Side-chain substitutions in a minibinder against a Nocardioides winged helix-turn-helix domain

The binder covered a surface made of helical residues and a neighboring arginine-rich loop on the target, a winged helix-turn-helix domain-containing protein from Nocardioides sp. Nothing was tested at the bench, so all structures and effects on binding are model predictions.

Target sequence: MPTPARTDLPPAVERAIDILGNRVRVAILRSLVVEGPASRSELSARLNLSASLLQAHLRRLTEFGAITQDPAGTRSDHRKRVYHARRKDVDQLLNALVSAFQQ

Starting binder: SLEEEVLAKVDELWALIDEADELGPSEDVDDIIDDMEDFADDVVAIAFKAKEGDKAAKKQLKKDKKRLKKDIKVMKAIVKELQQ

Structure prediction before any mutation:
Amino acid sequence: MPTPARTDLPPAVERAIDILGNRVRVAILRSLVVEGPASRSELSARLNLSASLLQAHLRRLTEFGAITQDPAGTRSDHRKRVYHARRKDVDQLLNALVSAFQQ
Amino acid sequence: SLEEEVLAKVDELWALIDEADELGPSEDVDDIIDDMEDFADDVVAIAFKAKEGDKAAKKQLKKDKKRLKKDIKVMKAIVKELQQ
């Protein structure tokens, strides 16, 4: 196995690469920012992705804090809740990447 | 592969859940569906660990596949009942 490349980037840049270094995750974030909040089924339709593949990426974006699901509502609403891009966090990820090229 | 079969079953289960949601389940049925959806979400995470070679995840997926088969049967019955 080849040795992984050593890139020793600032932690914020490494987080941005970890989150944005996948086309599906970028497509999800772009859809939520540009086309607005959506449920999992709406995102599946927008992006033409299987529900299970989409859910795997939504879980990772949620764990990173780049998206959130509306916390309001009763238990009966939870499957219909919509995902929102956390715009401040998305902007911070993008700015981290930009800053890597300006130093 | 086992992981692909399991993920296809999750997709099928979630499609049945979406159909049931459009039909307006009772509060009791909604609680059953919430449990199945939470389980299926966990299964997706386990399936991706198994794709990465995690042996414990592969063993767990064999058990999860059995429950998914049962849950799919239950959801088909729920959708049929709601369509009446």
């Amino acid at each position: 196995m080849p040795t992984p490349a050593r890139t020793d980037l600032p932690p914020a840049v490494e987080r941005a690469i970890d989150i944005l270094g996948n086309r599906v995750r970028v497509a999800i974030l772009r859809s939520l920012v540009v086309e607005g909040p959506a449920s999992r089924s709406e995102l599946s339709a927008r992006l033409n992705l299987s529900a299970s593949l989409l859910q795997a990426h939504l879980r990772r974006l949620t764990e990173f804090g780049a998206i959130t699901q509306d916390p309001a509502g009763t238990r009966s609403d939870h499957r219909k809740r919509v995902y929102h891009a956390r715009r401040k966090d998305v902007d911070q990820l993008l700015n981290a990447l930009v800053s890597a090229f300006q130093q | 592969s086992l992981e692909e079969e399991v993920l296809a079953k999750v997709d099928e289960l979630w499609a049945l859940i979406d159909e049931a949601d459009e039909l307006g389940p009772s509060e009791d049925v909604d609680d059953i569906i919430d449990d199945m959806e939470d389980f299926a979400d966990d299964v997706v995470a386990i399936a991706f660990k198994a794709k990465e070679g995690d042996k414990a995840a592969k063993k767990q997926l064999k058990k999860d596949k059995k429950r998914l088969k049962k849950d799919i049967k239950v959801m088909k019955a729920i959708v049929k009942e709601l369509q009446q």

The 84-residue binder used the first two of its three helices. On the target's helical patch, binder Asp11 hydrogen-bonded to Ser52, Trp14 lay against Arg40, Ala51, Ser52 and Gln55, and Asp41 paired with Arg59. On the loop, the target's Arg79 was surrounded by binder Asp21, Asp30, Asp34 and Glu37. Each mutant was built from and compared with the baseline, meaning the best design up to that point.

D31E/D34Y/E81A was predicted to leave binding about the same. Binder Asp34 had hydrogen-bonded to target His78 and formed a salt bridge with Arg79, whereas tyrosine reached the target's Thr74 backbone and Ser76. Those contacts may have offset the lost charge pairing. Positions 31 and 81 had no lasting contact before or after, and the starting design remained the baseline.

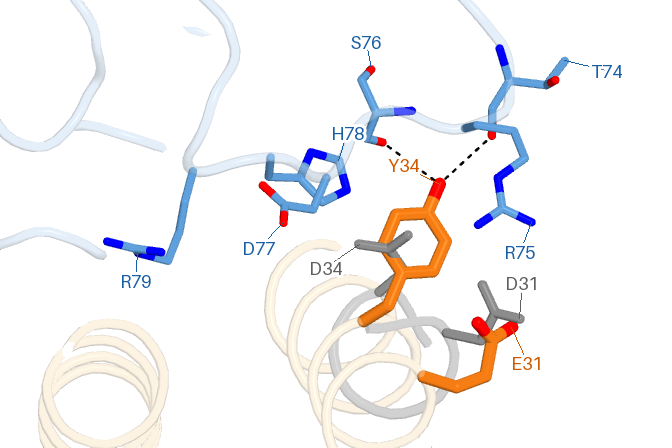
D34Y and D31E near target Thr74 to Arg79, with old side chains in gray, new ones in orange and target residues in blue. These views use one predicted model apiece and draw its polar contacts as dashes; a bond that most other predictions lack is treated as absent in the text.

For A45Y, the predicted effect was neutral. Alanine in the binder's second helix already rested against target Arg59, and the much larger tyrosine found no additional partner. It was not kept.

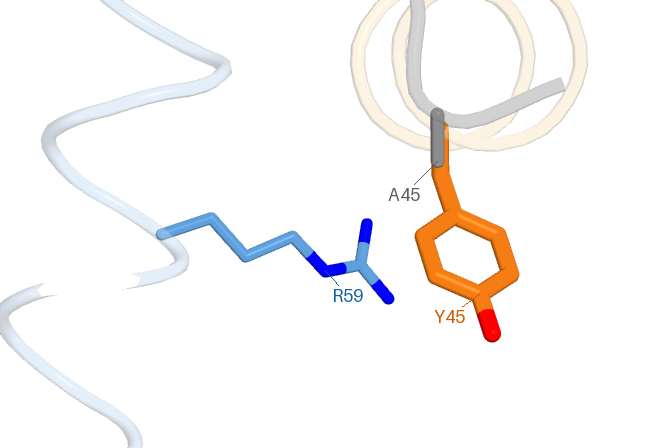
A45Y beside target Arg59.

D21E/D30L/D34Y was also expected to leave affinity unchanged, so the baseline stood. Binder Glu21 retained the salt bridge to target Arg79 but approached the like-charged Asp77. Leu30 let go of the loop, while Tyr34 lay along target Arg75, Ser76 and Asp77. The loop seemed to accept several arrangements about equally.

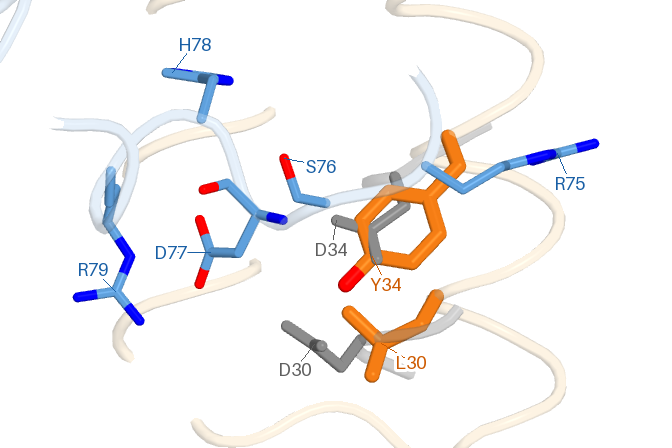
D34Y and D30L with target Arg75 to Arg79.

D21E/D34R/D38R was predicted to destabilize the complex severely and was discarded. No reliable pose emerged. Replacing two binder aspartates with arginines near the target's Arg79 could plausibly cause repulsion, although the substitutions were not tested separately.

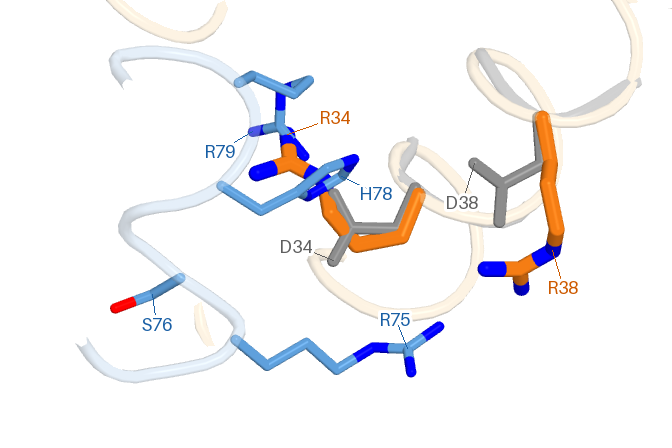
D34R and D38R, overlaid on the earlier pose, near target Arg75, Ser76, His78 and Arg79.

With W14G, the binder was predicted to bind far worse, and tryptophan stayed. Its ring had spanned target Arg40, Ala51, Ser52 and Gln55, and glycine held none of them. The salt bridge from binder Asp41 to target Arg59 also disappeared. Losing that broad surface probably mattered most, though glycine also tends to weaken helices.

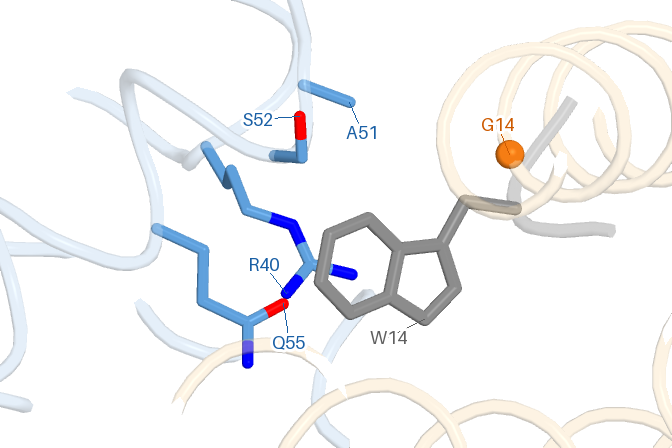
W14G facing target Arg40, Ala51, Ser52 and Gln55.

D30E made no appreciable difference to predicted binding and was left behind. Binder Asp30 had touched target Ser76 and bonded to Arg79, while the longer glutamate had no persistent partner. Those contacts were apparently dispensable.

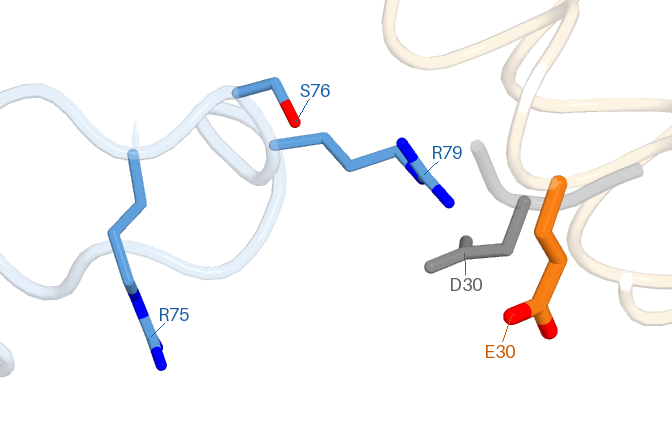
D30E near target Arg75, Ser76 and Arg79.

E37D was predicted to stabilize the complex and became the baseline. Binder Glu37 had formed salt bridges with target Arg40 and Arg79, yet the shorter aspartate only packed against Arg79. The contacts did not explain the gain.

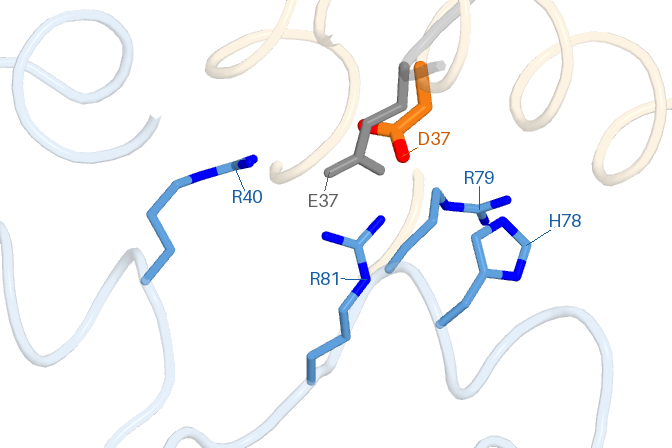
E37D among target Arg40, His78, Arg79 and Arg81.

D30Q had an essentially neutral predicted effect and was not adopted. The binder's salt bridge to target Arg79 gave way to a glancing contact, again suggesting that position 30 did not need a charge.

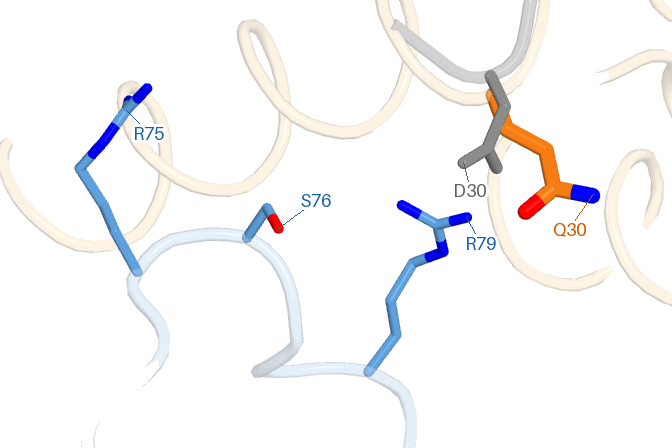
D30Q beside target Arg75, Ser76 and Arg79.

D37L was expected to reduce affinity sharply, so aspartate was retained. Leucine still lay against target Arg79, but binder Asp30 and Asp34 lost their salt bridges to that arginine and Ile33 lost touch with it. A hydrocarbon side chain probably suited these positively charged surroundings poorly.

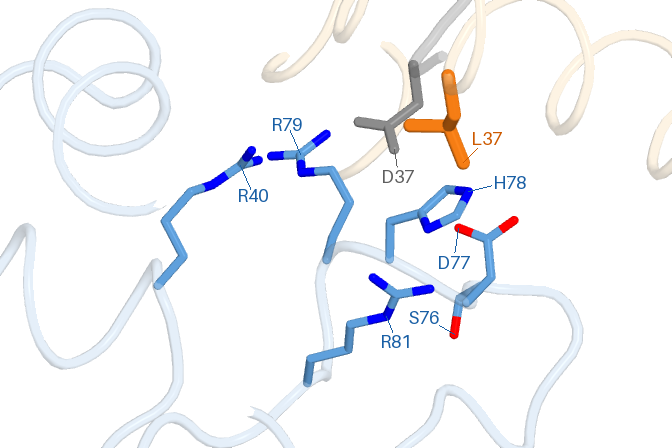
D37L near target Arg40, Ser76 to Arg79, and Arg81.

W14F/D30Q/D34H was predicted to bind better, and all three substitutions entered the baseline. Binder Phe14 covered the same four target residues as tryptophan. The pose shifted, with His34 now packing against target Ala72 and Arg81 and hydrogen-bonding to the latter, while Gln30 only brushed Gly73. Binder Asp18 gained a salt bridge to target Arg40 and contact with Ser41, and Glu22 reached Lys80. Several Arg79 contacts were lost. D30Q had been neutral alone, but the gain could not be assigned to any one change.

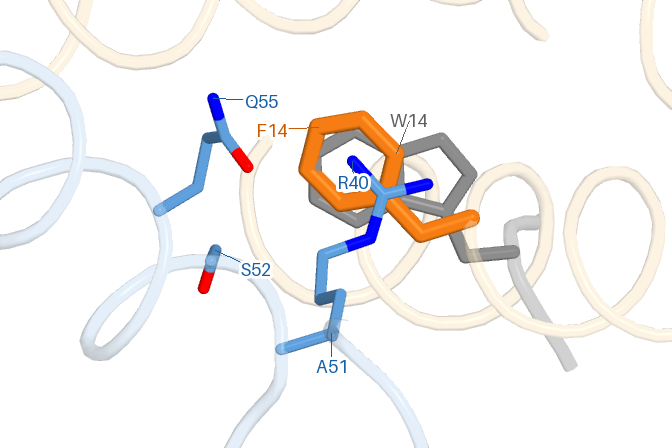
W14F against target Arg40, Ala51, Ser52 and Gln55.

The predicted effect of F14V/D37F/F48L was strongly negative, and it was dropped. Binder Val14 reached only Ala51 of the target. Phe37 packed against target Arg40 and His78, replacing the Arg40 salt bridge that Asp37 made in the shifted baseline. Leu48 kept the contact with target Ala56, and the pose moved again. The smaller side chain at 14 and the lost acid at 37 were both plausible causes.

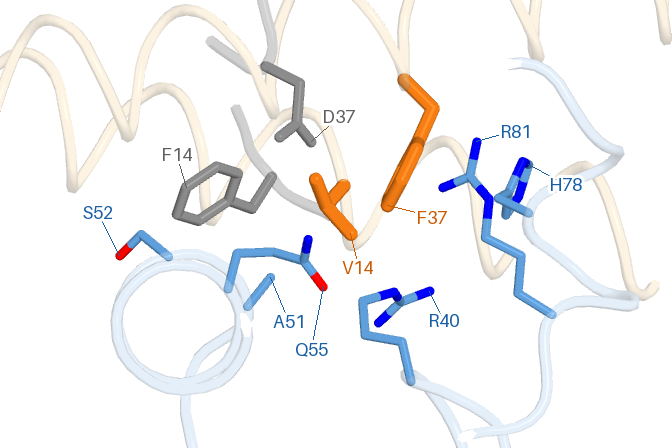
F14V and D37F with target Arg40, Ala51, Ser52, Gln55, His78 and Arg81.

D18I was predicted to destabilize the complex greatly and was rejected. Asp18, on the binder's first helix, had paired with target Arg40 and rested on Ser41. Isoleucine could not form that salt bridge and only grazed Ser41. The binder shifted, losing its Glu22 contact with target Lys80, which suggested that the acid helped hold it in register.

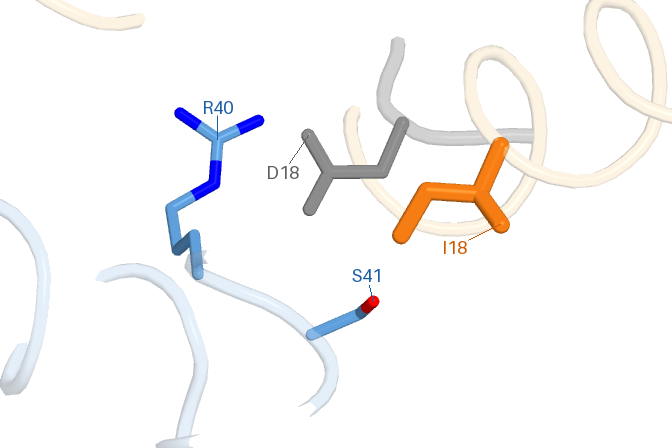
D18I beside target Arg40 and Ser41.

For D11L/D37Y/F48W, the model predicted far worse binding, leaving the baseline in place. It gave no dependable pose. The mutant removed the binder carboxylates that had bonded to target Ser52 and Arg40 and enlarged the ring next to Ala56, any of which might have contributed.

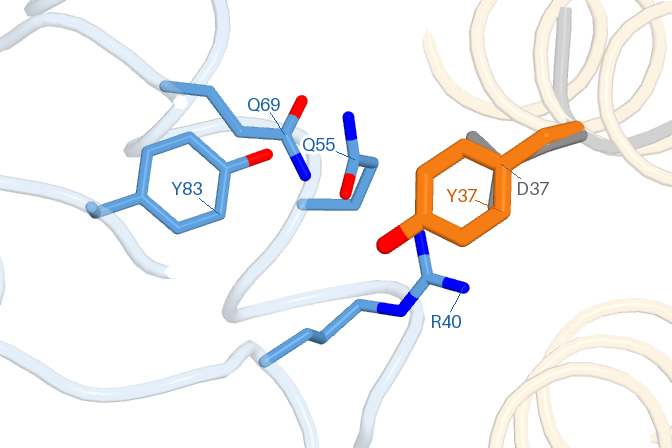
D37Y, overlaid on the earlier pose, near target Arg40, Gln55, Gln69 and Tyr83.

D11I/F14H/E22K was expected to reduce affinity drastically and was set aside. Again the binder could not be placed with confidence. Isoleucine lacked Asp11's means of hydrogen-bonding to target Ser52, histidine made the ring at 14 more polar, and lysine put a positive charge where Glu22 had paired with target Lys80.

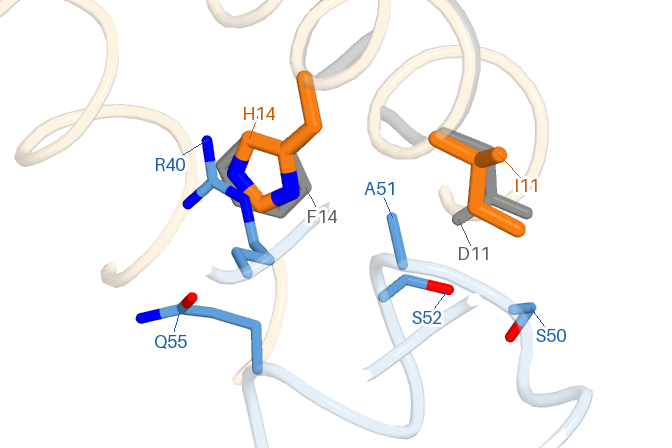
F14H and D11I, overlaid on the earlier pose, near target Arg40, Ser50, Ala51, Ser52 and Gln55.

V10A/D21Q/E81A was expected to enhance affinity and was carried forward. The substituted binder residues did little directly. Ala10 lost valine's faint touch on target Ser52, Gln21 skimmed Arg79 and Lys80 rather than Arg81, and Ala81 had no partner. Elsewhere, binder His34 gained a hydrogen bond to the target's Arg79 backbone, Asp38 paired with Arg81 and Ala45 met Arg59, while Asp41 lost its hydrogen bond to Gln55. The benefit may have been indirect.

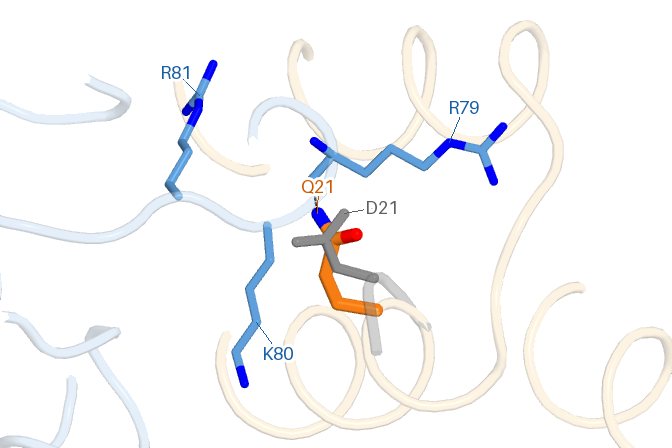
D21Q near target Arg79, Lys80 and Arg81.

D11E/Q21R/D37E was predicted to bind worse and was not kept. Binder Glu11 preserved the bonds to target Ser52 and added contacts with Ser50 and Ala51, and Glu37 bridged to Arg81 as well as Arg40. However, binder Arg21 sat close to the target's Arg40, Phe14 lost Ser52 and Asp18 lost Ser41. Repulsion between the arginines may have outweighed the additions.

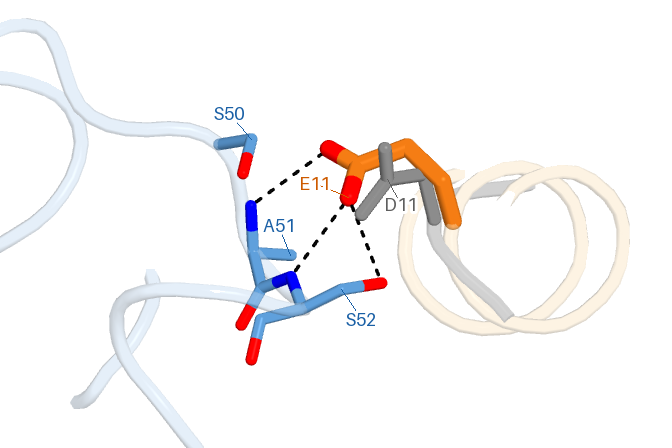
D11E beside target Ser50, Ala51 and Ser52.

F14H on its own had a large negative predicted effect, so phenylalanine remained. Histidine hydrogen-bonded to target Ser52 and still packed against it, Arg40 and Gln55, but no longer covered Ala51. Binder Val44 and Ala45 also lost their hold on the target helix. New hydrogen bonds apparently could not replace a larger, less polar ring.

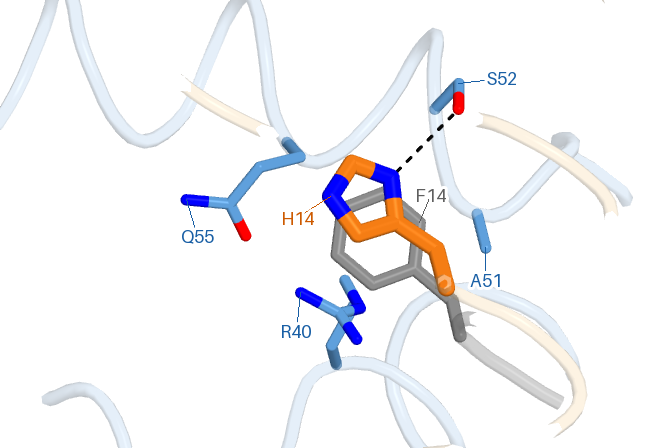
F14H with target Arg40, Ala51, Ser52 and Gln55.

D37E/A40L/Q83K was predicted to stabilize the complex and became the new baseline. Binder Glu37 paired with target Arg81, where aspartate had paired with Arg40. The binder's Leu40 and Lys83 made no sustained target contact. Binder Asp31 and Asp41 gained hydrogen bonds to target His78 and Gln55, while Phe14 lost Ser52 and Glu22 lost its Lys80 salt bridge. Glutamate had been less favorable at 37 in the starting design, so the preferred length may depend on the pose, or the other substitutions may have supplied the gain.

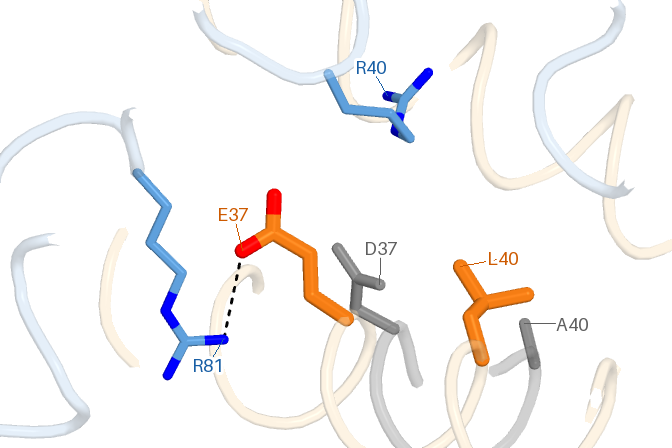
D37E and A40L near target Arg40 and Arg81.

D11T/F14L/D18S was predicted to bind far worse and was discarded. It yielded no trustworthy pose. The mutant altered three first-helix residues together: the acid bonded to target Ser52, the ring covering Ala51 and Gln55, and the acid paired with Arg40. Their separate effects could not be resolved.

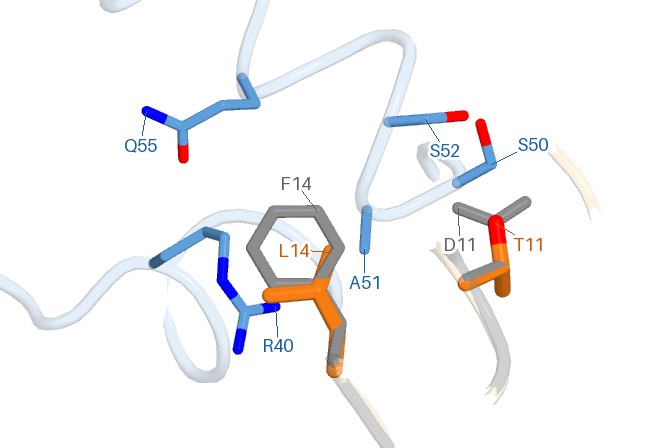
F14L and D11T, overlaid on the earlier pose, near target Arg40, Ser50, Ala51, Ser52 and Gln55.

The best design overall carried V10A/W14F/D21Q/D30Q/D34H/A40L/E81A/Q83K, with position 37 back at its original glutamate. It was predicted to bind far better than the starting binder, and its interface was modelled with confidence.

Final binder: SLEEEVLAKADELFALIDEAQELGPSEDVQDIIHDMEDFLDDVVAIAFKAKEGDKAAKKQLKKDKKRLKKDIKVMKAIVKALKQ

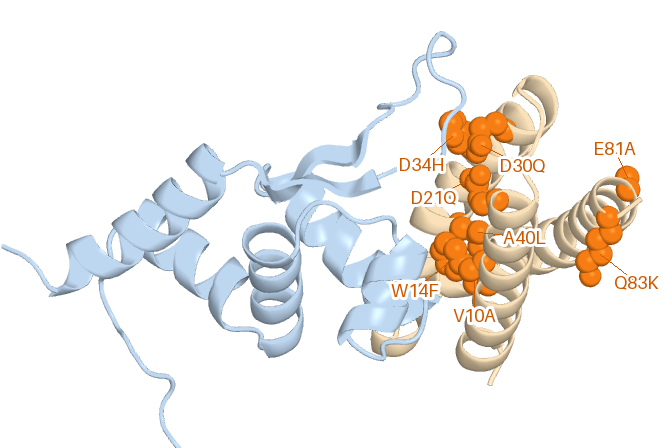
The whole final complex, with the target in pale blue, the binder in pale orange and side chains differing from the start as orange spheres.

On the binder's first helix, the predictions favored a large, mostly nonpolar aromatic at 14, phenylalanine or tryptophan, against target Arg40, Ala51 and Gln55. They also favored aspartate at 18 to pair with Arg40. Binder Asp11 consistently hydrogen-bonded to target Ser52 and looked worth preserving, although it was never changed alone.

On the second helix, they favored an acid at 37, with its length depending on context. In the final model, binder Glu37 and Asp38 paired with target Arg81, Asp41 and Asp42 paired with Arg59, and Val44 and Phe48 covered Ala56. Binder His34 bonded to the target's loop, while position 30 was permissive and extra bulk at 45 brought nothing. The predictions argued against glycine or histidine at 14, against hydrophobic replacements for the acids at 18 and 37 and, less certainly because those changes came in groups, against positive charges facing the target's arginines and Lys80.